# Changing a minibinder against a DUF4142 domain-containing protein

The target was a DUF4142 domain-containing protein from Flavobacterium.

Target sequence: MNQTVTSRIFKTMLISIFVLCFTTDCTEKKSTNKSDSKIDLKNISNINNISLRVAVVRNELIEKSNDSMIVELLVKQQKNHNQIDSILKSVAQNNLIVLSDTVFQKQNIIKTISENQLEFFLEYIKNQKRELEATRKLNRNSQMNAYYQLKIDELKKNINEINELIKSRNINLPQTY

Starting binder: NPSIKNIIISIIKQMILYLLQELGENSDDDDDDDDDDDDDDDDDNKEIREMIMALIELLSALQ

The two are predicted to dock like this:
């Protein structure tokens, strides 16, 4: 059965055609991208810092938590963050921008192990999302505007998942009948 | 082969960047309540978002 081989050849041909379309006739640069501003270095640095701070705090919770349900959720969120963060790095690289890869935020608001870890992280993410939304208003680049929406949707999803975990713990408490 | 996998990852990232540019040009209004567009462009934006999410999932599987 050669069905899998045929499908791979088809995908490879499509990718090759796409690349060839890039190299043929670049006389029309399509500079009809009117009013697409250059990416502001301070603006993209701010979203990068926000994203790194959330990741650092999440990783501290992953390391400190003894609850497998919390760890499983946060590890999944961190993996998704890594993929979306790699897209920001690609945008920066395409625009010849060097982003800081290091954030020294050892002193976090989650210094002490507490039973309120998820609630602390929930409020932290909500605050960072508000800061992200404020920074987005200063952005004038169309591609970055779409990226901001991706990141905001990621944080919204994280918030909803954490809320659901908190609620499921409250439902599983002993009833008072 | 790690070298081939890295080339595929680079191509996928470039595809995502193209789709982000298209999405940004199509939805340049982030005002409240602007998800009521009667043209076919709104269907294209949903398709673009779905393609981006699928490509991100593919990246996750490759890494």
């Amino acid at each position: 059965m050669n069905q899998t081989v045929t499908s791979r050849i088809f995908k490879t041909m499509l990718i090759s055609i796409f690349v060839l379309c890039f190299t043929t006739d670049c006389t029309e640069k399509k500079s009809t991208n009117k009013s697409d501003s250059k990416i502001d270095l301070k603006n993209i640095s701010n979203i990068n810092n926000i994203s790194l701070r959330v990741a650092v705090v999440r990783n501290e919770l992953i390391e400190k938590s003894n609850d497998s349900m919390i760890v499983e959720l946060l590890v999944k969120q961190q993996k998704n963050h890594n993929q979306i963060d790699s897209i920001l790095k690609s945008v920066a690289q395409n625009n010849l921008i060097v982003l800081s890869d290091t954030v020294f935020q050892k002193q976090n608001i989650i210094k002490t192990i507490s039973e309120n870890q998820l609630e602390f992280f929930l409020e932290y993410i909500k605050n960072q999302k508000r800061e992200l939304e404020a920074t987005r208003k200063l952005n004038r680049n169309s591609q970055m505007n779409a990226y901001y929406q991706l990141k905001i949707d990621e944080l919204k999803k994280n918030i909803n998942e954490i809320n659901e975990l908190i609620k499921s713990r409250n439902i599983n408490l002993p009833q008072t009948y | 082969n790690p070298s081939i996998k890295n080339i595929i990852i680079s191509i996928i990232k470039q595809m995502i960047l193209y789709l982000l540019q298209e999405l940004g040009e199509n939805s340049d209004d982030d005002d409240d309540d602007d998800d009521d567009d009667d043209d076919d462009d709104d269907d294209d934006n949903k398709e673009i978002r779905e393609m981006i999410m699928a490509l991100i999932e593919l990246l996750s599987a490759l890494q």

All structures and outcomes here were predicted rather than measured, and real binding may differ.

## Step 1: p.Lys13Ile + p.Glu25Tyr

This pair scored below the starting design, the first parent. On binder helix 1, Lys13 had grazed target Ser86 and Ser90, and Glu25 target Ser142. With both charges replaced by more hydrophobic groups, the binder could not be placed reliably, which such light contacts did not explain.

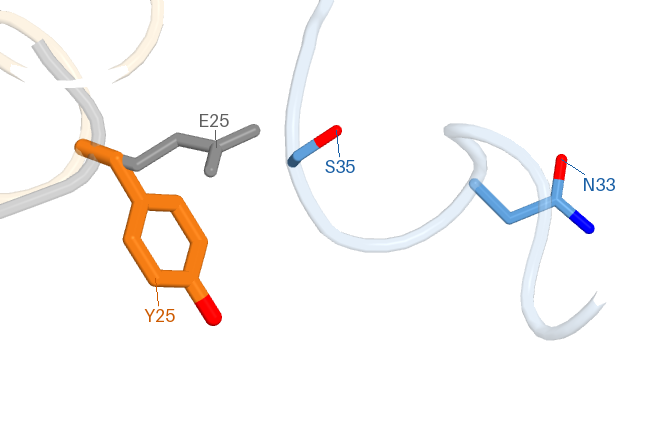
The p.Glu25Tyr change, with the old side chain gray, the new one orange, and target Asn33 and Ser35 blue. Each close-up shows one of several predicted models, with close polar atoms joined by dashes; the text follows the consensus of the predictions, so the two can differ.

## Step 2: p.Gly24Leu + p.Leu59Met

The modelled interaction got weaker with these changes. Binder Gly24 had lightly touched target Ser142 and Ala146, while Leu59, on helix 2, brushed target Gln83. Leucine may have crowded the glycine's spot, but the variant's position was uncertain and neither change was tried alone.

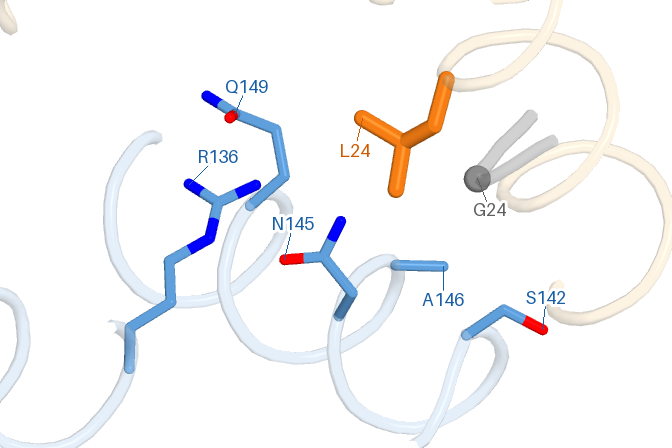
The p.Gly24Leu change near target Ser142, Asn145 and Ala146.

## Step 3: p.Leu17Glu

With glutamate at position 17, the modelled interface deteriorated. The helix 1 leucine had rested against target Ser90 and Val91, with a backbone hydrogen bond to target Gln143. No dependable arrangement remained, plausibly because burying a charge against valine is costly.

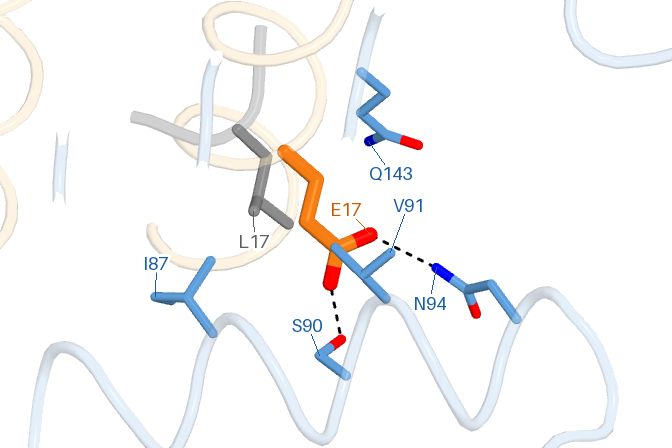
The p.Leu17Glu change among target Ser90, Val91 and Gln143.

## Step 4: p.Leu23Trp + p.Ile52Phe

Two aromatic replacements scored below the parent. Leu23 on binder helix 1 had packed against target Ala146, and Ile52 on helix 2 against target Leu150. The variant did not dock convincingly, perhaps because one or both rings were too bulky.

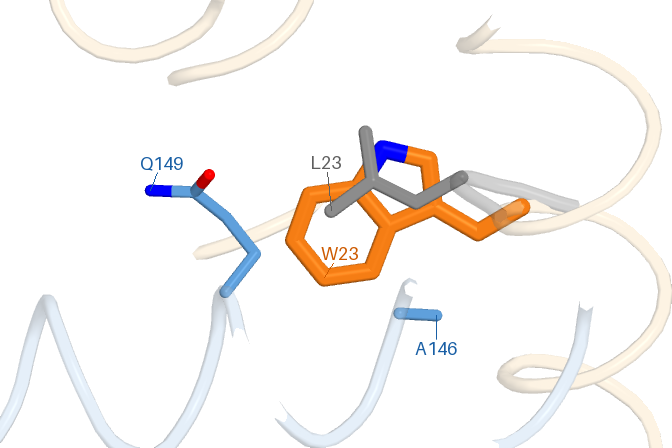
The p.Leu23Trp change beside target Ala146 and Gln149.

## Step 5: p.Gln21Leu

Leucine at this helix 1 position weakened the modelled interaction. The glutamine had hydrogen-bonded to Asp36 in a target loop, which leucine's side chain cannot do. The binder shifted and Leu21 leaned on target Gln143, apparently a poor exchange.

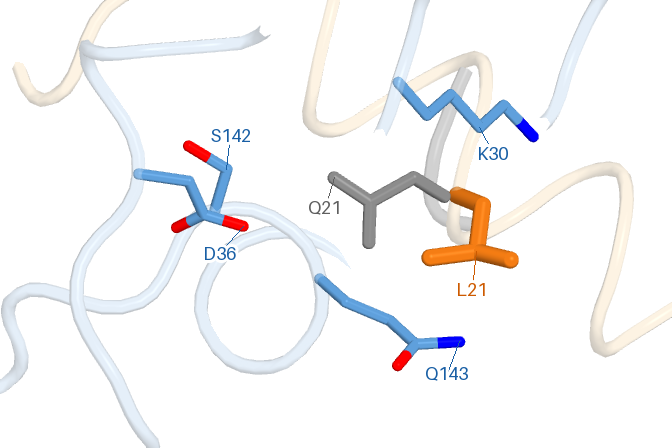
The p.Gln21Leu change with target Asp36 and Gln143.

## Step 6: p.Ile12Thr + p.Asp30Lys

These helix 1 changes scored about level with the parent and were not kept. Position 12 made no lasting contact either way, and reversing the charge at 30 removed a salt bridge to target Arg136. The binder moved, bringing its Leu17 against target Asn94 and its Leu20 against target Gln143, which may have offset the loss.

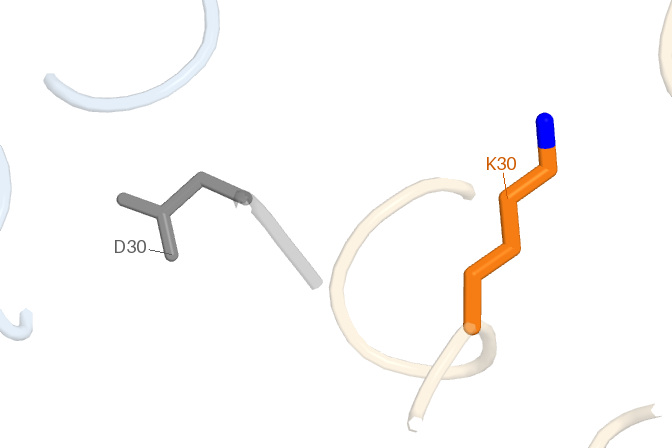
The p.Asp30Lys change, with the old binder laid onto the new pose and no target residue near enough to draw.

## Step 7: p.Ile16Leu + p.Met53Phe

The modelled interface deteriorated under this pair. Binder Ile16 had sat against target Ile87, while Met53 on helix 2 just reached target Leu150. Both stayed hydrophobic, which suggested a problem of shape, though the variant's placement was too uncertain to locate one.

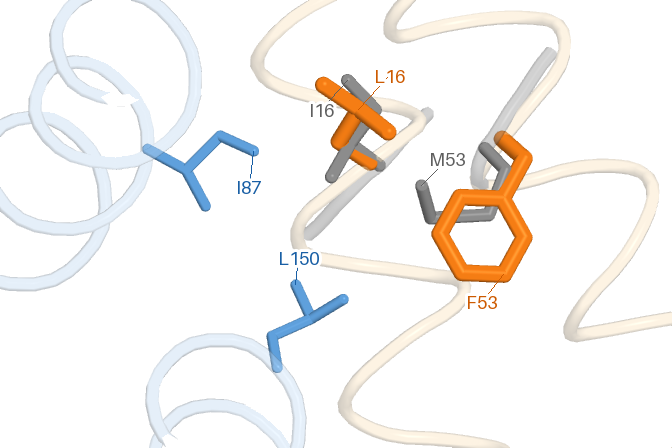
The p.Ile16Leu + p.Met53Phe variant laid onto the parent's pose, by target Ile87 and Leu150.

## Step 8: p.Ile11Val + p.Gln14Thr

Shortening these two helix 1 side chains weakened the modelled interaction. Ile11 had had no consistent partner, and Gln14 only skimmed target Asn94. Those contacts did not explain why the binder lost its well-defined position.

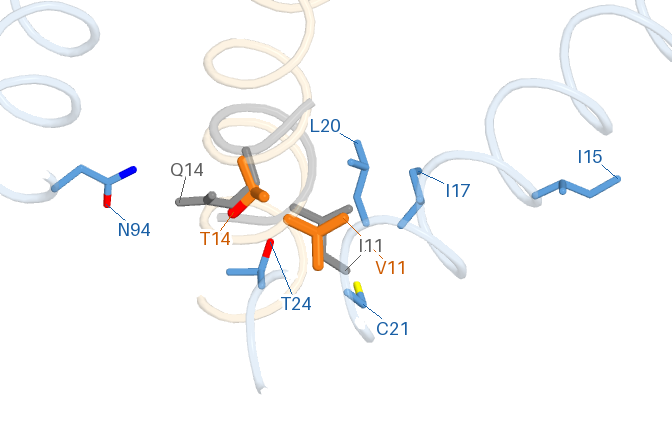
The p.Ile11Val + p.Gln14Thr changes, with target residues including Ile15, Cys21 and Asn94.

## Step 9: p.Gln21Ser

The serine variant scored below the parent, and no reliable complex emerged. Serine can form hydrogen bonds, but was probably too short to reach target Asp36. Together with step 5, this suggested that binder position 21 needed both length and a polar tip.

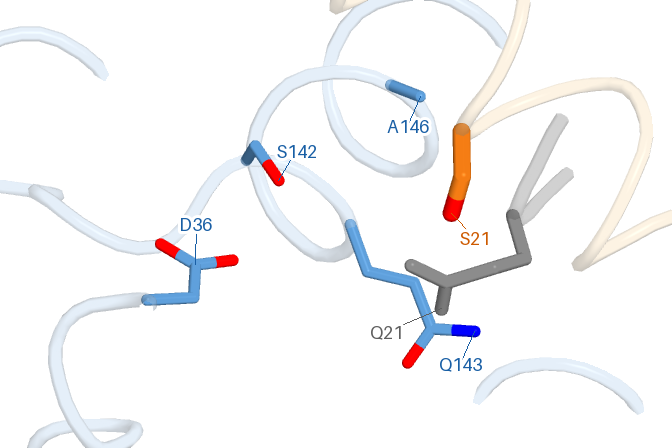
The p.Gln21Ser change near target Asp36, Ser142 and Gln143.

## Step 10: p.Tyr18Met

Methionine left the modelled interaction about as strong as before and was not retained. The helix 1 tyrosine had packed against target Phe18 and Phe22, whereas its replacement merely brushed target Phe22 and Asp25. That aromatic packing therefore seemed dispensable.

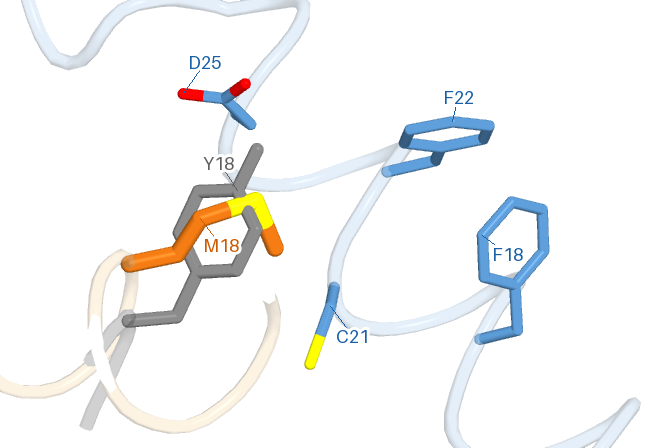
The p.Tyr18Met change beside target Phe18, Phe22 and Asp25.

## Step 11: p.Leu17Met + p.Leu20Tyr

When both leucines were replaced, the modelled interface deteriorated. A turn apart on helix 1, Leu17 had covered target Ser90 and Val91, and Leu20 target Ala146 and Tyr147. The variant found no clear position, so one or both longer side chains may have fitted poorly.

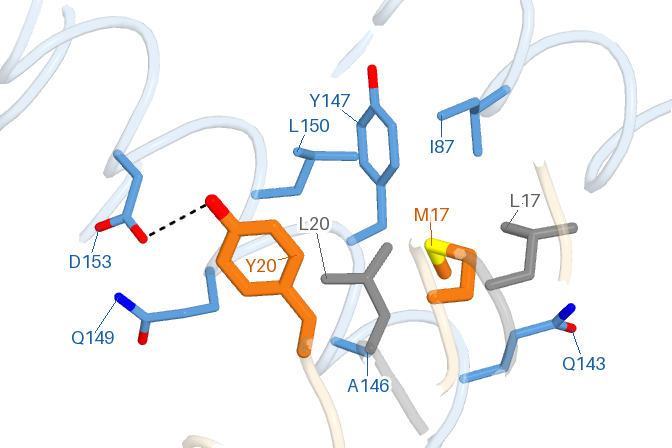
The p.Leu17Met + p.Leu20Tyr changes among target Ile87, Gln143, Ala146 and Tyr147.

## Step 12: p.Arg49Lys

This helix 2 change scored above the parent and was carried forward. Arginine had made no stable contact, but lysine lay against target Leu150 and formed a salt bridge with target Asp153. Both are positive, so the advantage probably lay in how lysine's slimmer chain fitted.

The binder also shifted. Its Leu17 gained target Asn94, and its Leu20 exchanged target Tyr147 for Ile87 and Gln143.

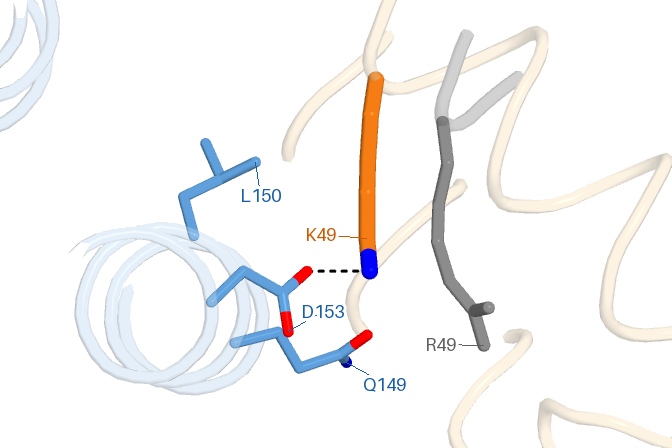
The p.Arg49Lys change with target Gln149, Leu150 and Asp153.

## Step 13: p.Ile11Thr + p.Ser27Leu

The modelled interface improved, and both helix 1 changes entered the parent. Position 11, by now against target Phe18, kept that contact as threonine. Position 27 traded a hydrogen bond to target Gln149 for packing against it and target Asn145.

Nearby, binder Asp28 gained hydrogen bonds to target Ser142 and Asn145. Binder Leu23 left target Gln149, and binder Gly24 lost its backbone bond to Asn145. This local rearrangement may explain the gain, although neither change was isolated.

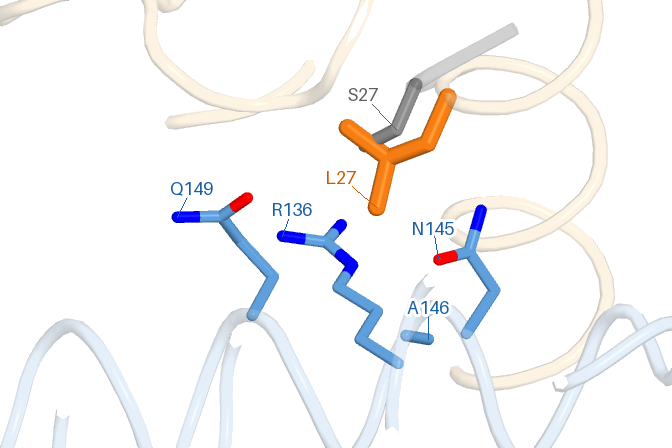
The p.Ser27Leu change beside target Asn145 and Gln149.

## Step 14: p.Lys13Arg + p.Ile56Ala

Together these changes strengthened the modelled interaction and were kept. Where Lys13 had only grazed target Ser90 and Gln93, the longer arginine packed against the first and hydrogen-bonded to the second.

On helix 2, Ala56 kept target Ile87 but gave up target Gln83, while binder Ile52 gained Ile87 and binder Glu57 gained Gln83. The smaller residue may have let its neighbours settle closer, but either change could have driven the result.

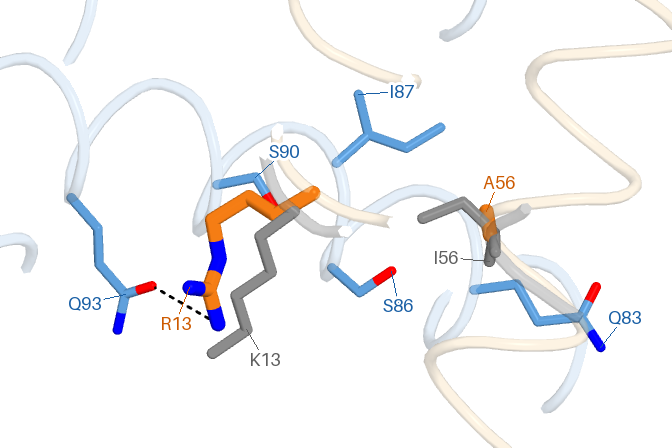
The p.Lys13Arg + p.Ile56Ala changes along target Gln83, Ile87, Ser90 and Gln93.

## Step 15: p.Asp38Pro

The proline variant roughly tied with the parent, which stayed in place. Proline usually disrupts helices, but neither residue at this helix 2 position engaged the target steadily, perhaps explaining the tolerance.

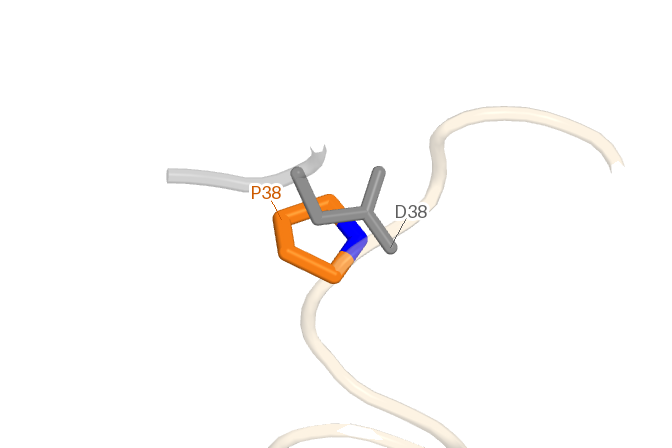
The p.Asp38Pro change, with the old binder overlaid on the new pose and no target residue within drawing range.

## Step 16: p.Ile8Leu + p.Glu25Gln

These conservative helix 1 changes scored much like the parent and were dropped. Position 8 had no regular partner in either form. Position 25 went from skimming target Lys30 and Ser142 to skimming target Lys34 and Ser142, so its charge seemed to contribute little.

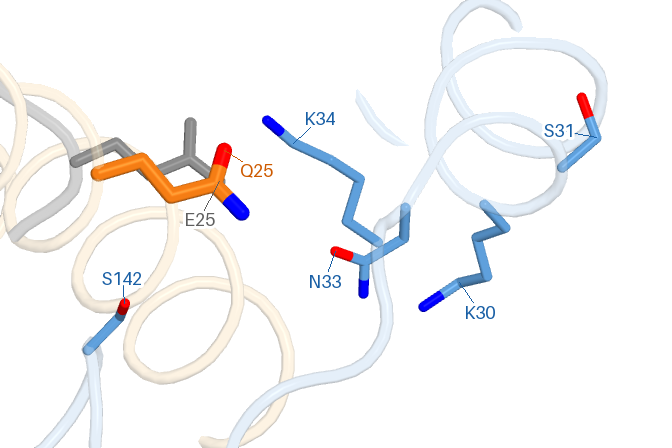
The p.Glu25Gln change near target Lys30, Lys34 and Ser142.

## Step 17: p.Ile16Leu + p.Ala56Asn

The modelled interaction held about steady, so the parent remained. Asn56 kept target Ile87 and added hydrogen bonds to target Ser86 and the backbone of target Gln83. Binder Leu16, however, lost Ile87 and only brushed target Ser90.

Elsewhere, binder Met53 replaced Ile52 against target Ile87, binder Leu55 reached target Ile15, and binder Gly24 regained its bond to target Asn145, while binder Glu57 left target Gln83. Gains and losses apparently cancelled.

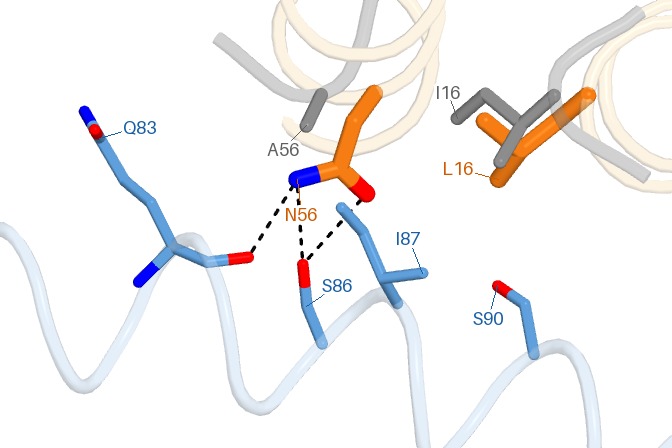
The p.Ile16Leu + p.Ala56Asn changes with target Gln83, Ser86, Ile87 and Ser90.

## Step 18: p.Leu19Asn + p.Ser60Val

This pair improved the modelled interface and was kept. Position 19 on helix 1 made no persistent contact before or after. On helix 2, valine packed against target Gln83, which serine had hardly reached. Binder Ala56 also gained Gln83, and binder Leu23 gained target Leu150. Fuller packing was a plausible cause, though p.Leu19Asn may have contributed indirectly.

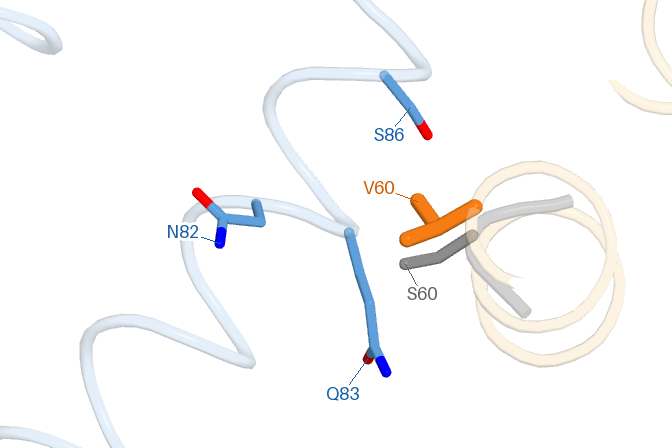
The p.Ser60Val change beside target Asn82, Gln83 and Ser86.

## The final design and what the predictions favored

The best design came from step 18 and scored far above the start, with a confidently predicted interface. It carried p.Ile11Thr + p.Lys13Arg + p.Leu19Asn + p.Ser27Leu + p.Arg49Lys + p.Ile56Ala + p.Ser60Val.

Final binder: NPSIKNIIISTIRQMILYNLQELGENLDDDDDDDDDDDDDDDDDNKEIKEMIMALAELLVALQ

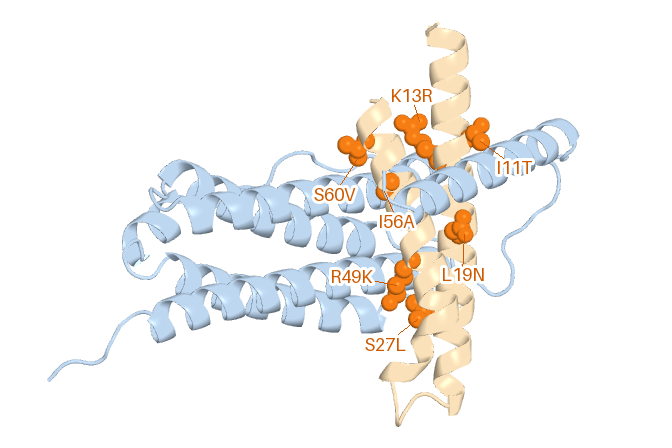
The whole final complex, with the target pale blue, the binder pale orange and the changed side chains as orange spheres.

The predictions favored an aliphatic core. Binder Ile16, Leu17, Leu20 and Leu23 covered target Ile87, Val91, Ala146 and Leu150, with binder Leu27 extending the patch to target Gln149. From helix 2, Ile52, a small Ala56 and Val60 lined target Ile87 and Gln83.

Around that core, they favored polar side chains with suitable reach: Arg13 to target Gln93, Gln21 to target Asp36, Asp28 to target Ser142 and Asn145, and Lys49 to target Asp153. Of the retained changes, only p.Arg49Lys was tested alone.

The clearest things to avoid were a negative charge at binder position 17 and a short or nonpolar side chain at 21. Aromatic rings at 20, 23, 25, 52 and 53, and leucine at 24, also looked unfavorable, although that evidence came only from paired changes.